# A minibinder interface with ribosomal RNA large subunit methyltransferase H

A helical methionine, touched by both binder helices, marks this site on ribosomal RNA large subunit methyltransferase H from a Gemmatimonadota bacterium. All structures and binding effects here are computed rather than measured, and may be mistaken.

Target sequence: MKITAIVVGRASAPMKDAVLEYETRVGRYWKFKVIEVASGGERGAKAHADRTIAAEEALLMARLPERAQIVALTRTGRGMSSPDLAGYLQDHALHSTAEVCFVIGGAFGLGTGILDRADKQWSLSEATLPHEMARLVLAEQLYRAGTIVKNEPYHKKAAR

Starting binder, 78 residues: GLSPAEKLERIIKSINELAEIMADYIEKVKKRSREKAEEFMENAMELFKEQLELDGLSEEEIKKQLEKIRKKFEKALS

In silico complex, binder last:
Amino acid sequence: MKITAIVVGRASAPMKDAVLEYETRVGRYWKFKVIEVASGGERGAKAHADRTIAAEEALLMARLPERAQIVALTRTGRGMSSPDLAGYLQDHALHSTAEVCFVIGGAFGLGTGILDRADKQWSLSEATLPHEMARLVLAEQLYRAGTIVKNEPYHKKAAR
Amino acid sequence: GLSPAEKLERIIKSINELAEIMADYIEKVKKRSREKAEEFMENAMELFKEQLELDGLSEEEIKKQLEKIRKKFEKALS
Repeated sequence: MKITAIVVGRASAPMKDAVLEYETRVGRYWKFKVIEVASGGERGAKAHADRTIAAEEALLMARLPERAQIVALTRTGRGMSSPDLAGYLQDHALHSTAEVCFVIGGAFGLGTGILDRADKQWSLSEATLPHEMARLVLAEQLYRAGTIVKNEPYHKKAAR
Repeated sequence: GLSPAEKLERIIKSINELAEIMADYIEKVKKRSREKAEEFMENAMELFKEQLELDGLSEEEIKKQLEKIRKKFEKALS
């Protein structure tokens, strides 16, 4: 089973090195790749939030796999514990799901086209997360889920 | 729904979990470069400040949480 993260923006300072470290760790447990799409609304775009969301959505939709479980990362989605995420991925792997695709929006979040296509909406945090932090948390959670499946020491720290 | 107090507690828990991830990274990086670990720590502190402000915590609560996070990062550097 492939796991893909489609994210708005590039890994950049200050989070870049931490993000790349955890994304490398994810690859130890999962067939994992990251697809970056251009941000439509870095600085100066606050007055054009709807245009930014629409531009980013067009790029995200173009990269969505045709036959994948789409998980939209949203603040309004449902939470999952680390064991819940591990079970979710394992169940899809056992049921011959070809691909699970996680989608992270930019500064203004995800558009309704992505949300309507999503098979699941997942809230990483009750806190507001900038997209760079959301990417780091996703990578850490996917790594932790892998350690749970393999019953390895990392996941034995306090669960999320 | 959650009460305002329950939402606040969940926000604080989430922030502490993220701080643990970053502290683990600081411990790893300091073995190669203390300067890079310190730079990452200061940048992470600014991101946490912005995050807590976006969540609408009082300035008193933000200061309290940032102090806790800084102590965690300083322990990771020690």

That methionine, target Met133, follows a loop spanning Ser125 to Pro130. Another helical stretch of the target, Pro14 to Arg25, extends the site. Each variant is made from the best design so far and compared with it, and only improvements carry forward.

## The rim and the Thr128 loop

The first variant changes binder Asp24, which grazes target Tyr22 and Lys157, to Ala. Should it be adopted, the target is predicted to be held more weakly. No reliable pose emerges, so a lost attraction to Lys157 is only a possible explanation.

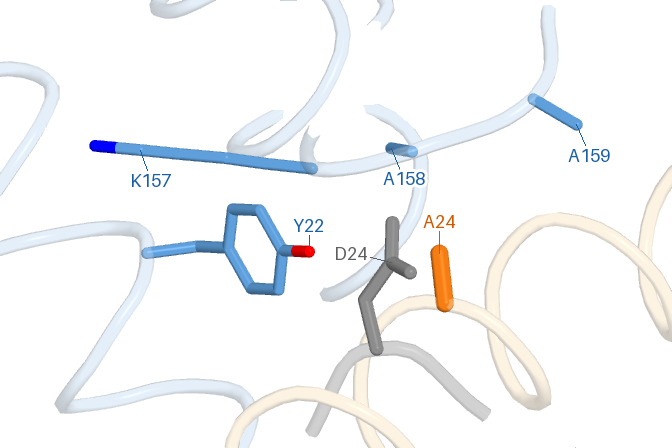
Binder Asp24 to Ala, with the old side chain gray, the new one orange, and target residues including Tyr22 and Lys157 blue. In every panel, a dashed line is a polar contact in that particular model; only those that persist from model to model count as bonds in the text.

Binder Gln51, resting against target Thr128, becomes Ser. Following this substitution, the modelled complex is far more stable, and Ser51 is kept. It hydrogen bonds to the Thr128 backbone and meets target Pro130, as binder Leu47 and Glu50 now do. The shorter side chain probably lets the second helix settle against the loop.

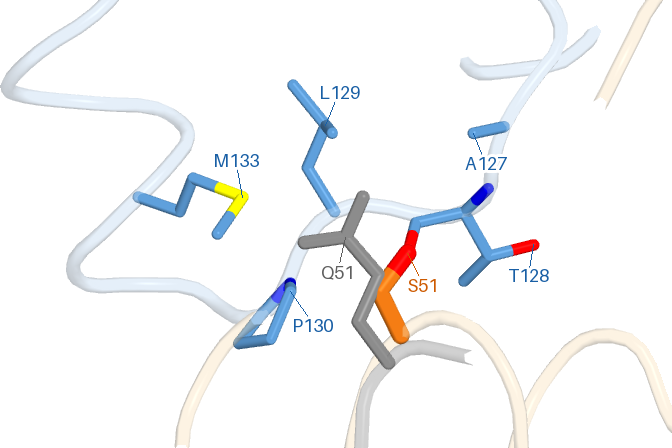
Binder Gln51 to Ser beside target Thr128 and Pro130.

Binder Ile11 to Leu alters a contact with target Ala127. The predicted interface is about as good as that of the best design so far, and Ile11 stays. Leucine only brushes target Glu126 and Ala127, but binder Ser14 gains packing against Glu126, which may compensate.

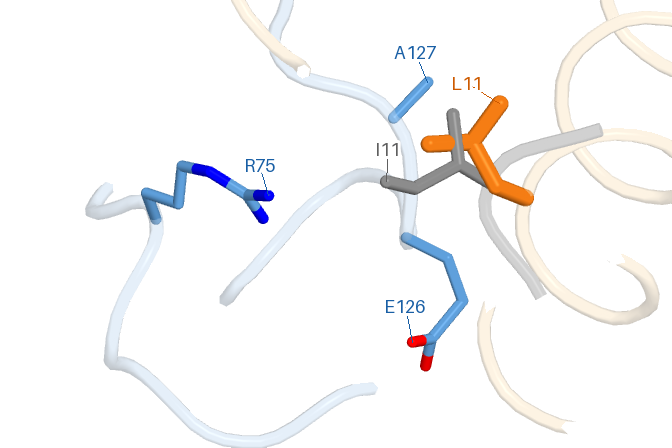
Binder Ile11 to Leu beside target Glu126 and Ala127.

Binder Asp55 forms a salt bridge with target Arg75, lies against Ala127 and Thr128, and hydrogen bonds to the latter's backbone and side chain. Asp55 to His is evaluated, and the computed call is strongly unfavorable. Histidine keeps the packing and hydrogen bonds but loses the salt bridge, while binder Ser51 leaves target Pro130. The negative charge appears to matter even when the hydrogen bonds survive.

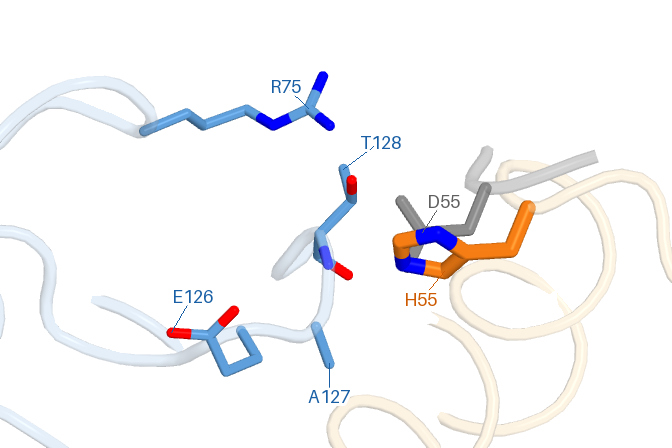
Binder Asp55 to His beside target Arg75, Ala127 and Thr128.

## The helical face and its loop border

One variant combines binder Lys7 to Trp and Tyr25 to Trp. Lys7 lies near the like charge of target Arg75, and Tyr25 covers target Ala18 and Glu21. Should both be adopted, a weaker hold is expected. Trp7 skims target Glu126, Trp25 adds target Asp17 to the existing contacts, and binder Arg32 loses its salt bridge to Glu21. Added bulk may disturb that pairing, but neither substitution can be blamed alone.

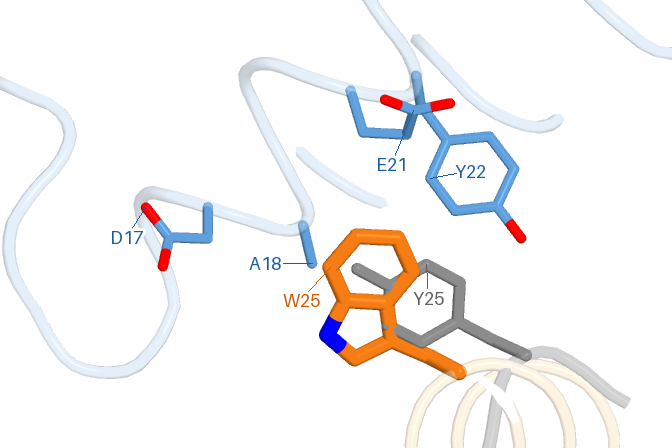
Binder Tyr25 to Trp beside target Asp17, Ala18 and Glu21.

Binder Phe48 to Tyr and Ser51 to Leu together alter a contact with target Met133 and the serine's contacts with Thr128 and Pro130. Following the pair, the predicted complex is far less stable. The binder shifts: Tyr48 finds no lasting partner, Leu51 meets Met133, and binder Leu47 and Glu50 leave Pro130. Leucine's side chain cannot hydrogen bond to the loop, a plausible cause, though tyrosine may contribute.

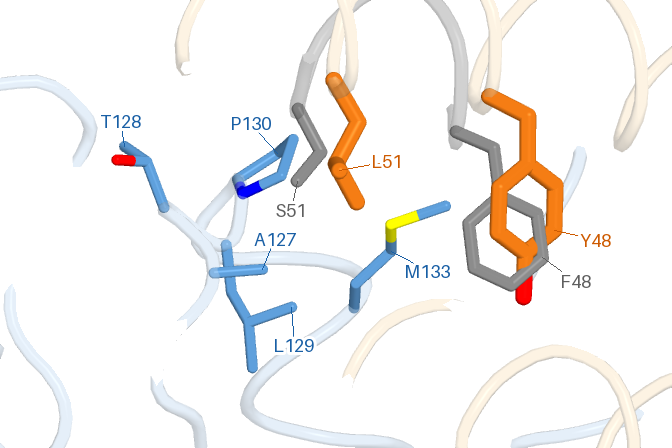
Binder Phe48 to Tyr and Ser51 to Leu beside target Thr128, Pro130 and Met133.

Binder Phe40, lying across target Met15 and Ala18, becomes Lys. The modelled interface is likely worse than that of the best design so far. The binder docks differently, with Lys40 against target Pro130, suggesting that a charge suits the original nonpolar patch poorly.

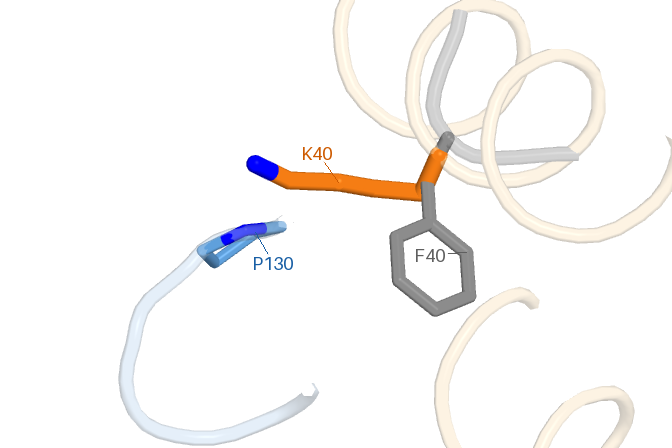
Binder Phe40 to Lys beside target Pro130, with the old binder laid onto the new pose.

Binder Leu47 to Ala trims a side chain touching target Met15, Pro130 and Met133. The call on predicted binding is neutral, so Leu47 stays. Alanine hardly reaches those residues, and binder Phe40 loses Met15. The contacts do not explain why this costs so little.

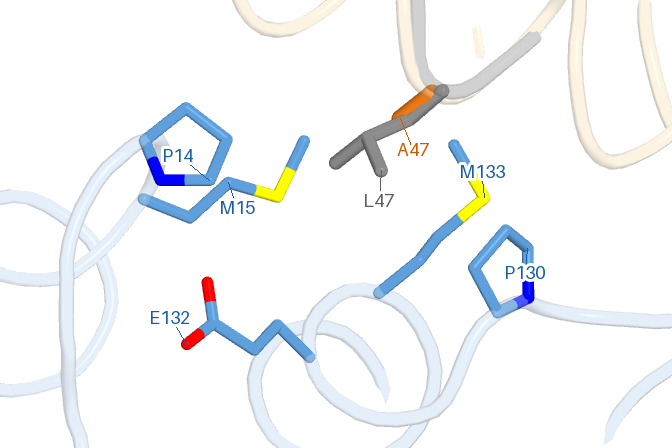
Binder Leu47 to Ala beside target Met15, Pro130 and Met133.

Binder Phe40 to Met replaces the ring over target Met15 and Ala18 with a flexible chain. Should it be adopted, the target is predicted to be held far more weakly. Met40 retains only Met15, binder Met22 trades target Met133 for Met15, and binder Arg32 loses target Glu21. Together with the lysine variant, this suggests that the ring's shape matters as well as its nonpolar character.

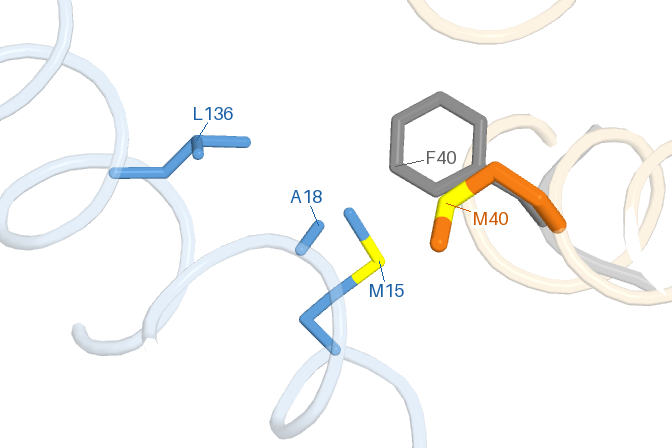
Binder Phe40 to Met beside target Met15, Ala18 and Leu136.

## The polar margins

Binder Lys28, near the like charge of target Arg25, becomes Ile, while binder Asn43, against target Pro14, becomes Lys. Following both substitutions, the computed complex is more stable, and both carry forward. Ile28 grazes Arg25, Lys43 touches target Pro14 and Met15 and forms a salt bridge with Glu132, and binder Met22 gains target Leu136. Relieved repulsion, added attraction or both could be responsible.

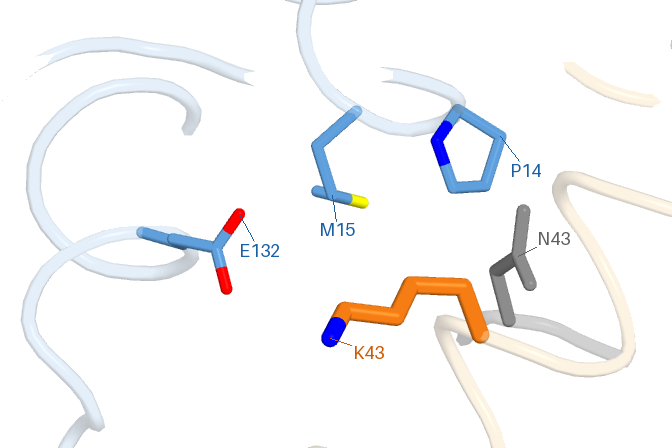
Binder Asn43 to Lys beside target Pro14, Met15 and Glu132.

Binder Glu50 to Trp replaces a residue that pairs with target Arg43 and leans on Pro130. The predicted interface is roughly equal to that of the best design so far. Tryptophan keeps the proline contact without the salt bridge, so that charge pair may contribute little.

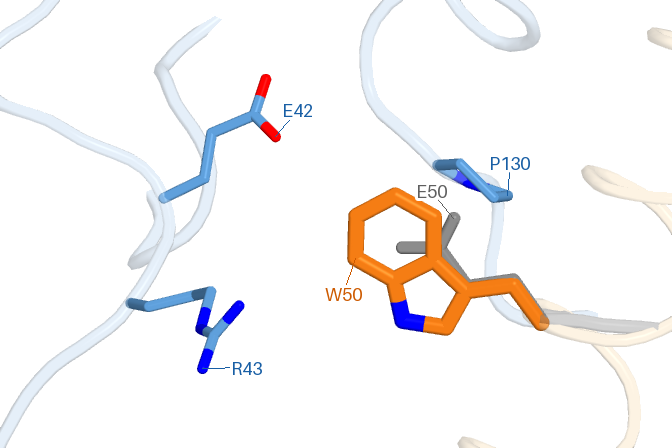
Binder Glu50 to Trp beside target Arg43 and Pro130.

Binder Ser14 to Thr and Ile28 to Trp are evaluated together. Ser14 hydrogen bonds to the backbone of target Glu126, and Ile28 lightly touches target Arg25. The computed call is neutral. Thr14 instead rests on target Ser125 and Ala127, and Trp28 on Glu21, while binder Met22 loses target Leu136 and binder Arg32 loses Glu21. Gains and losses may cancel.

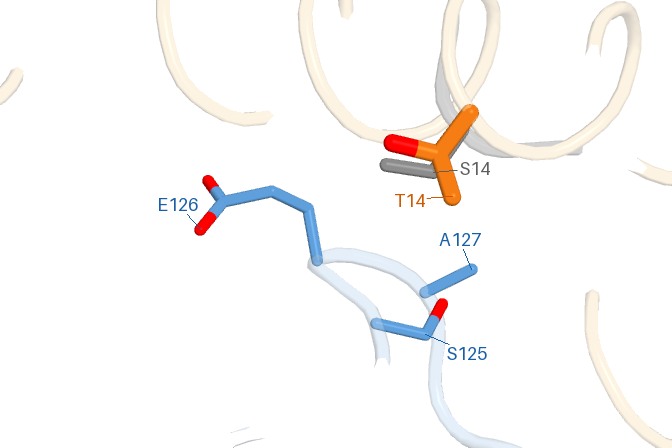
Binder Ser14 to Thr beside target Ser125, Glu126 and Ala127.

Binder Glu50, still engaging target Arg43 and Pro130, next becomes Met. Should this be adopted, the target is expected to be held about as tightly, so Glu50 stays. Like tryptophan, methionine keeps only Pro130, again suggesting that packing suffices here.

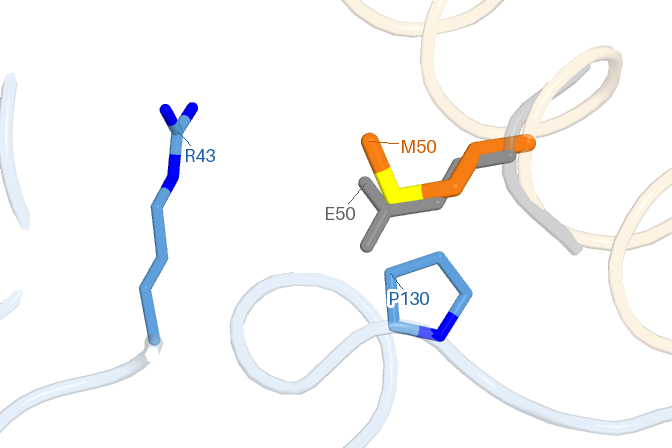
Binder Glu50 to Met beside target Arg43 and Pro130.

## Around target Met133 and Ala127

Binder Leu18 to Val shortens a side chain touching target Val137. Following this substitution, the modelled complex is more stable, and Val18 is kept. It reaches both Met133 and Val137, although binder Phe40 loses target Leu136 and binder Lys43 loses its bridge to target Glu132. The compact, branched side chain probably fits this nonpolar surface better.

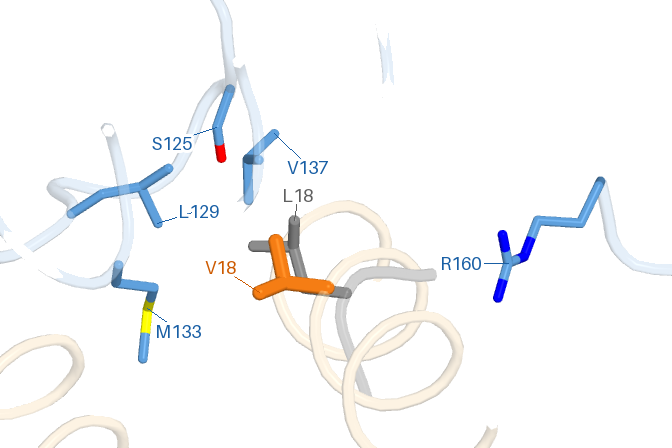
Binder Leu18 to Val beside target Met133 and Val137.

Binder Phe48, against target Met133, becomes Leu. The predicted interface is likely level with that of the best design so far, and Phe48 stays. Leucine scarcely reaches Met133 and binder Ile15 loses target Ala127, but binder Ile21 gains target Leu136, perhaps offsetting this.

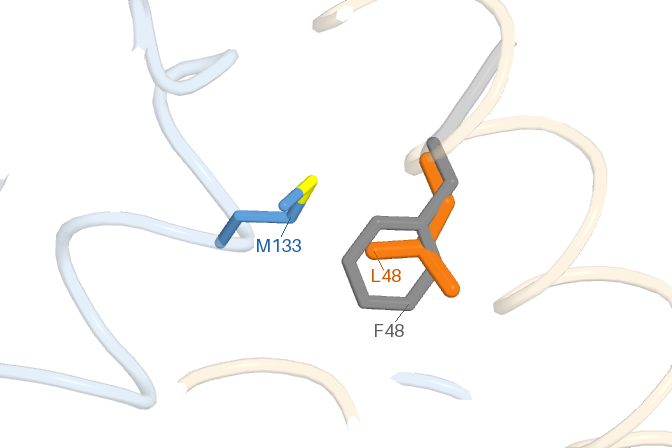
Binder Phe48 to Leu beside target Met133.

Binder Ile15 to Glu puts a charge at a contact with target Ala127. The call on predicted binding is neutral, and Ile15 stays. Glutamate still lies against Ala127, presumably through the nonpolar stem of its side chain.

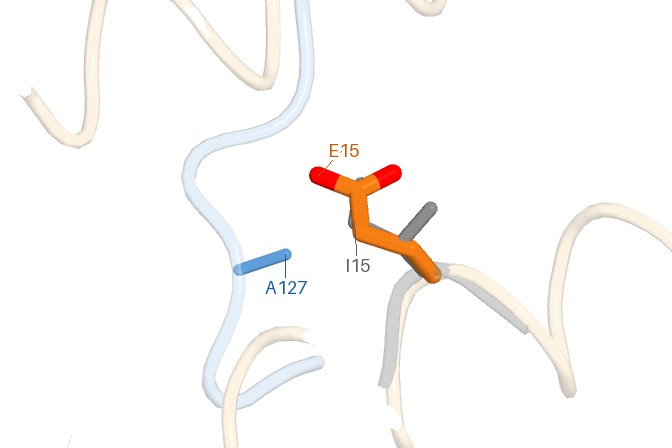
Binder Ile15 to Glu beside target Ala127.

## The whole interface

The best design overall carries Leu18 to Val, Lys28 to Ile, Asn43 to Lys and Gln51 to Ser. It is predicted to bind far better than the start, and its interface is modelled with confidence.

Final sequence: GLSPAEKLERIIKSINEVAEIMADYIEIVKKRSREKAEEFMEKAMELFKESLELDGLSEEEIKKQLEKIRKKFEKALS

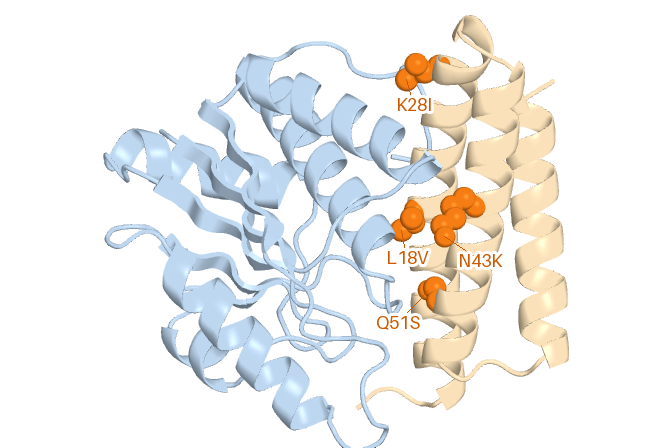
The final complex, with the target pale blue, the binder pale orange, and side chains that differ from the start as orange spheres.

At the target's loop, the predictions favor a small hydrogen-bonding residue and an acid: binder Ser51 at the Thr128 backbone, and binder Asp55 at Thr128 and Arg75. On the helical face they favor an aromatic ring, binder Phe40, over target Met15 and Ala18, and a compact nonpolar residue, binder Val18, against target Met133 and Val137. Binder Asp24 is preferred to alanine near target Lys157. Binder Ile28 and Lys43 are supported only as a pair, and the final model lacks the bridge to target Glu132.

Binder positions 11, 15, 47, 48 and 50 tolerate the single substitutions tried there. The predictions argue against removing the acids at binder positions 24 and 55, replacing the ring at 40 with a flexible chain, pairing tryptophans at 7 and 25, or combining Tyr48 with Leu51.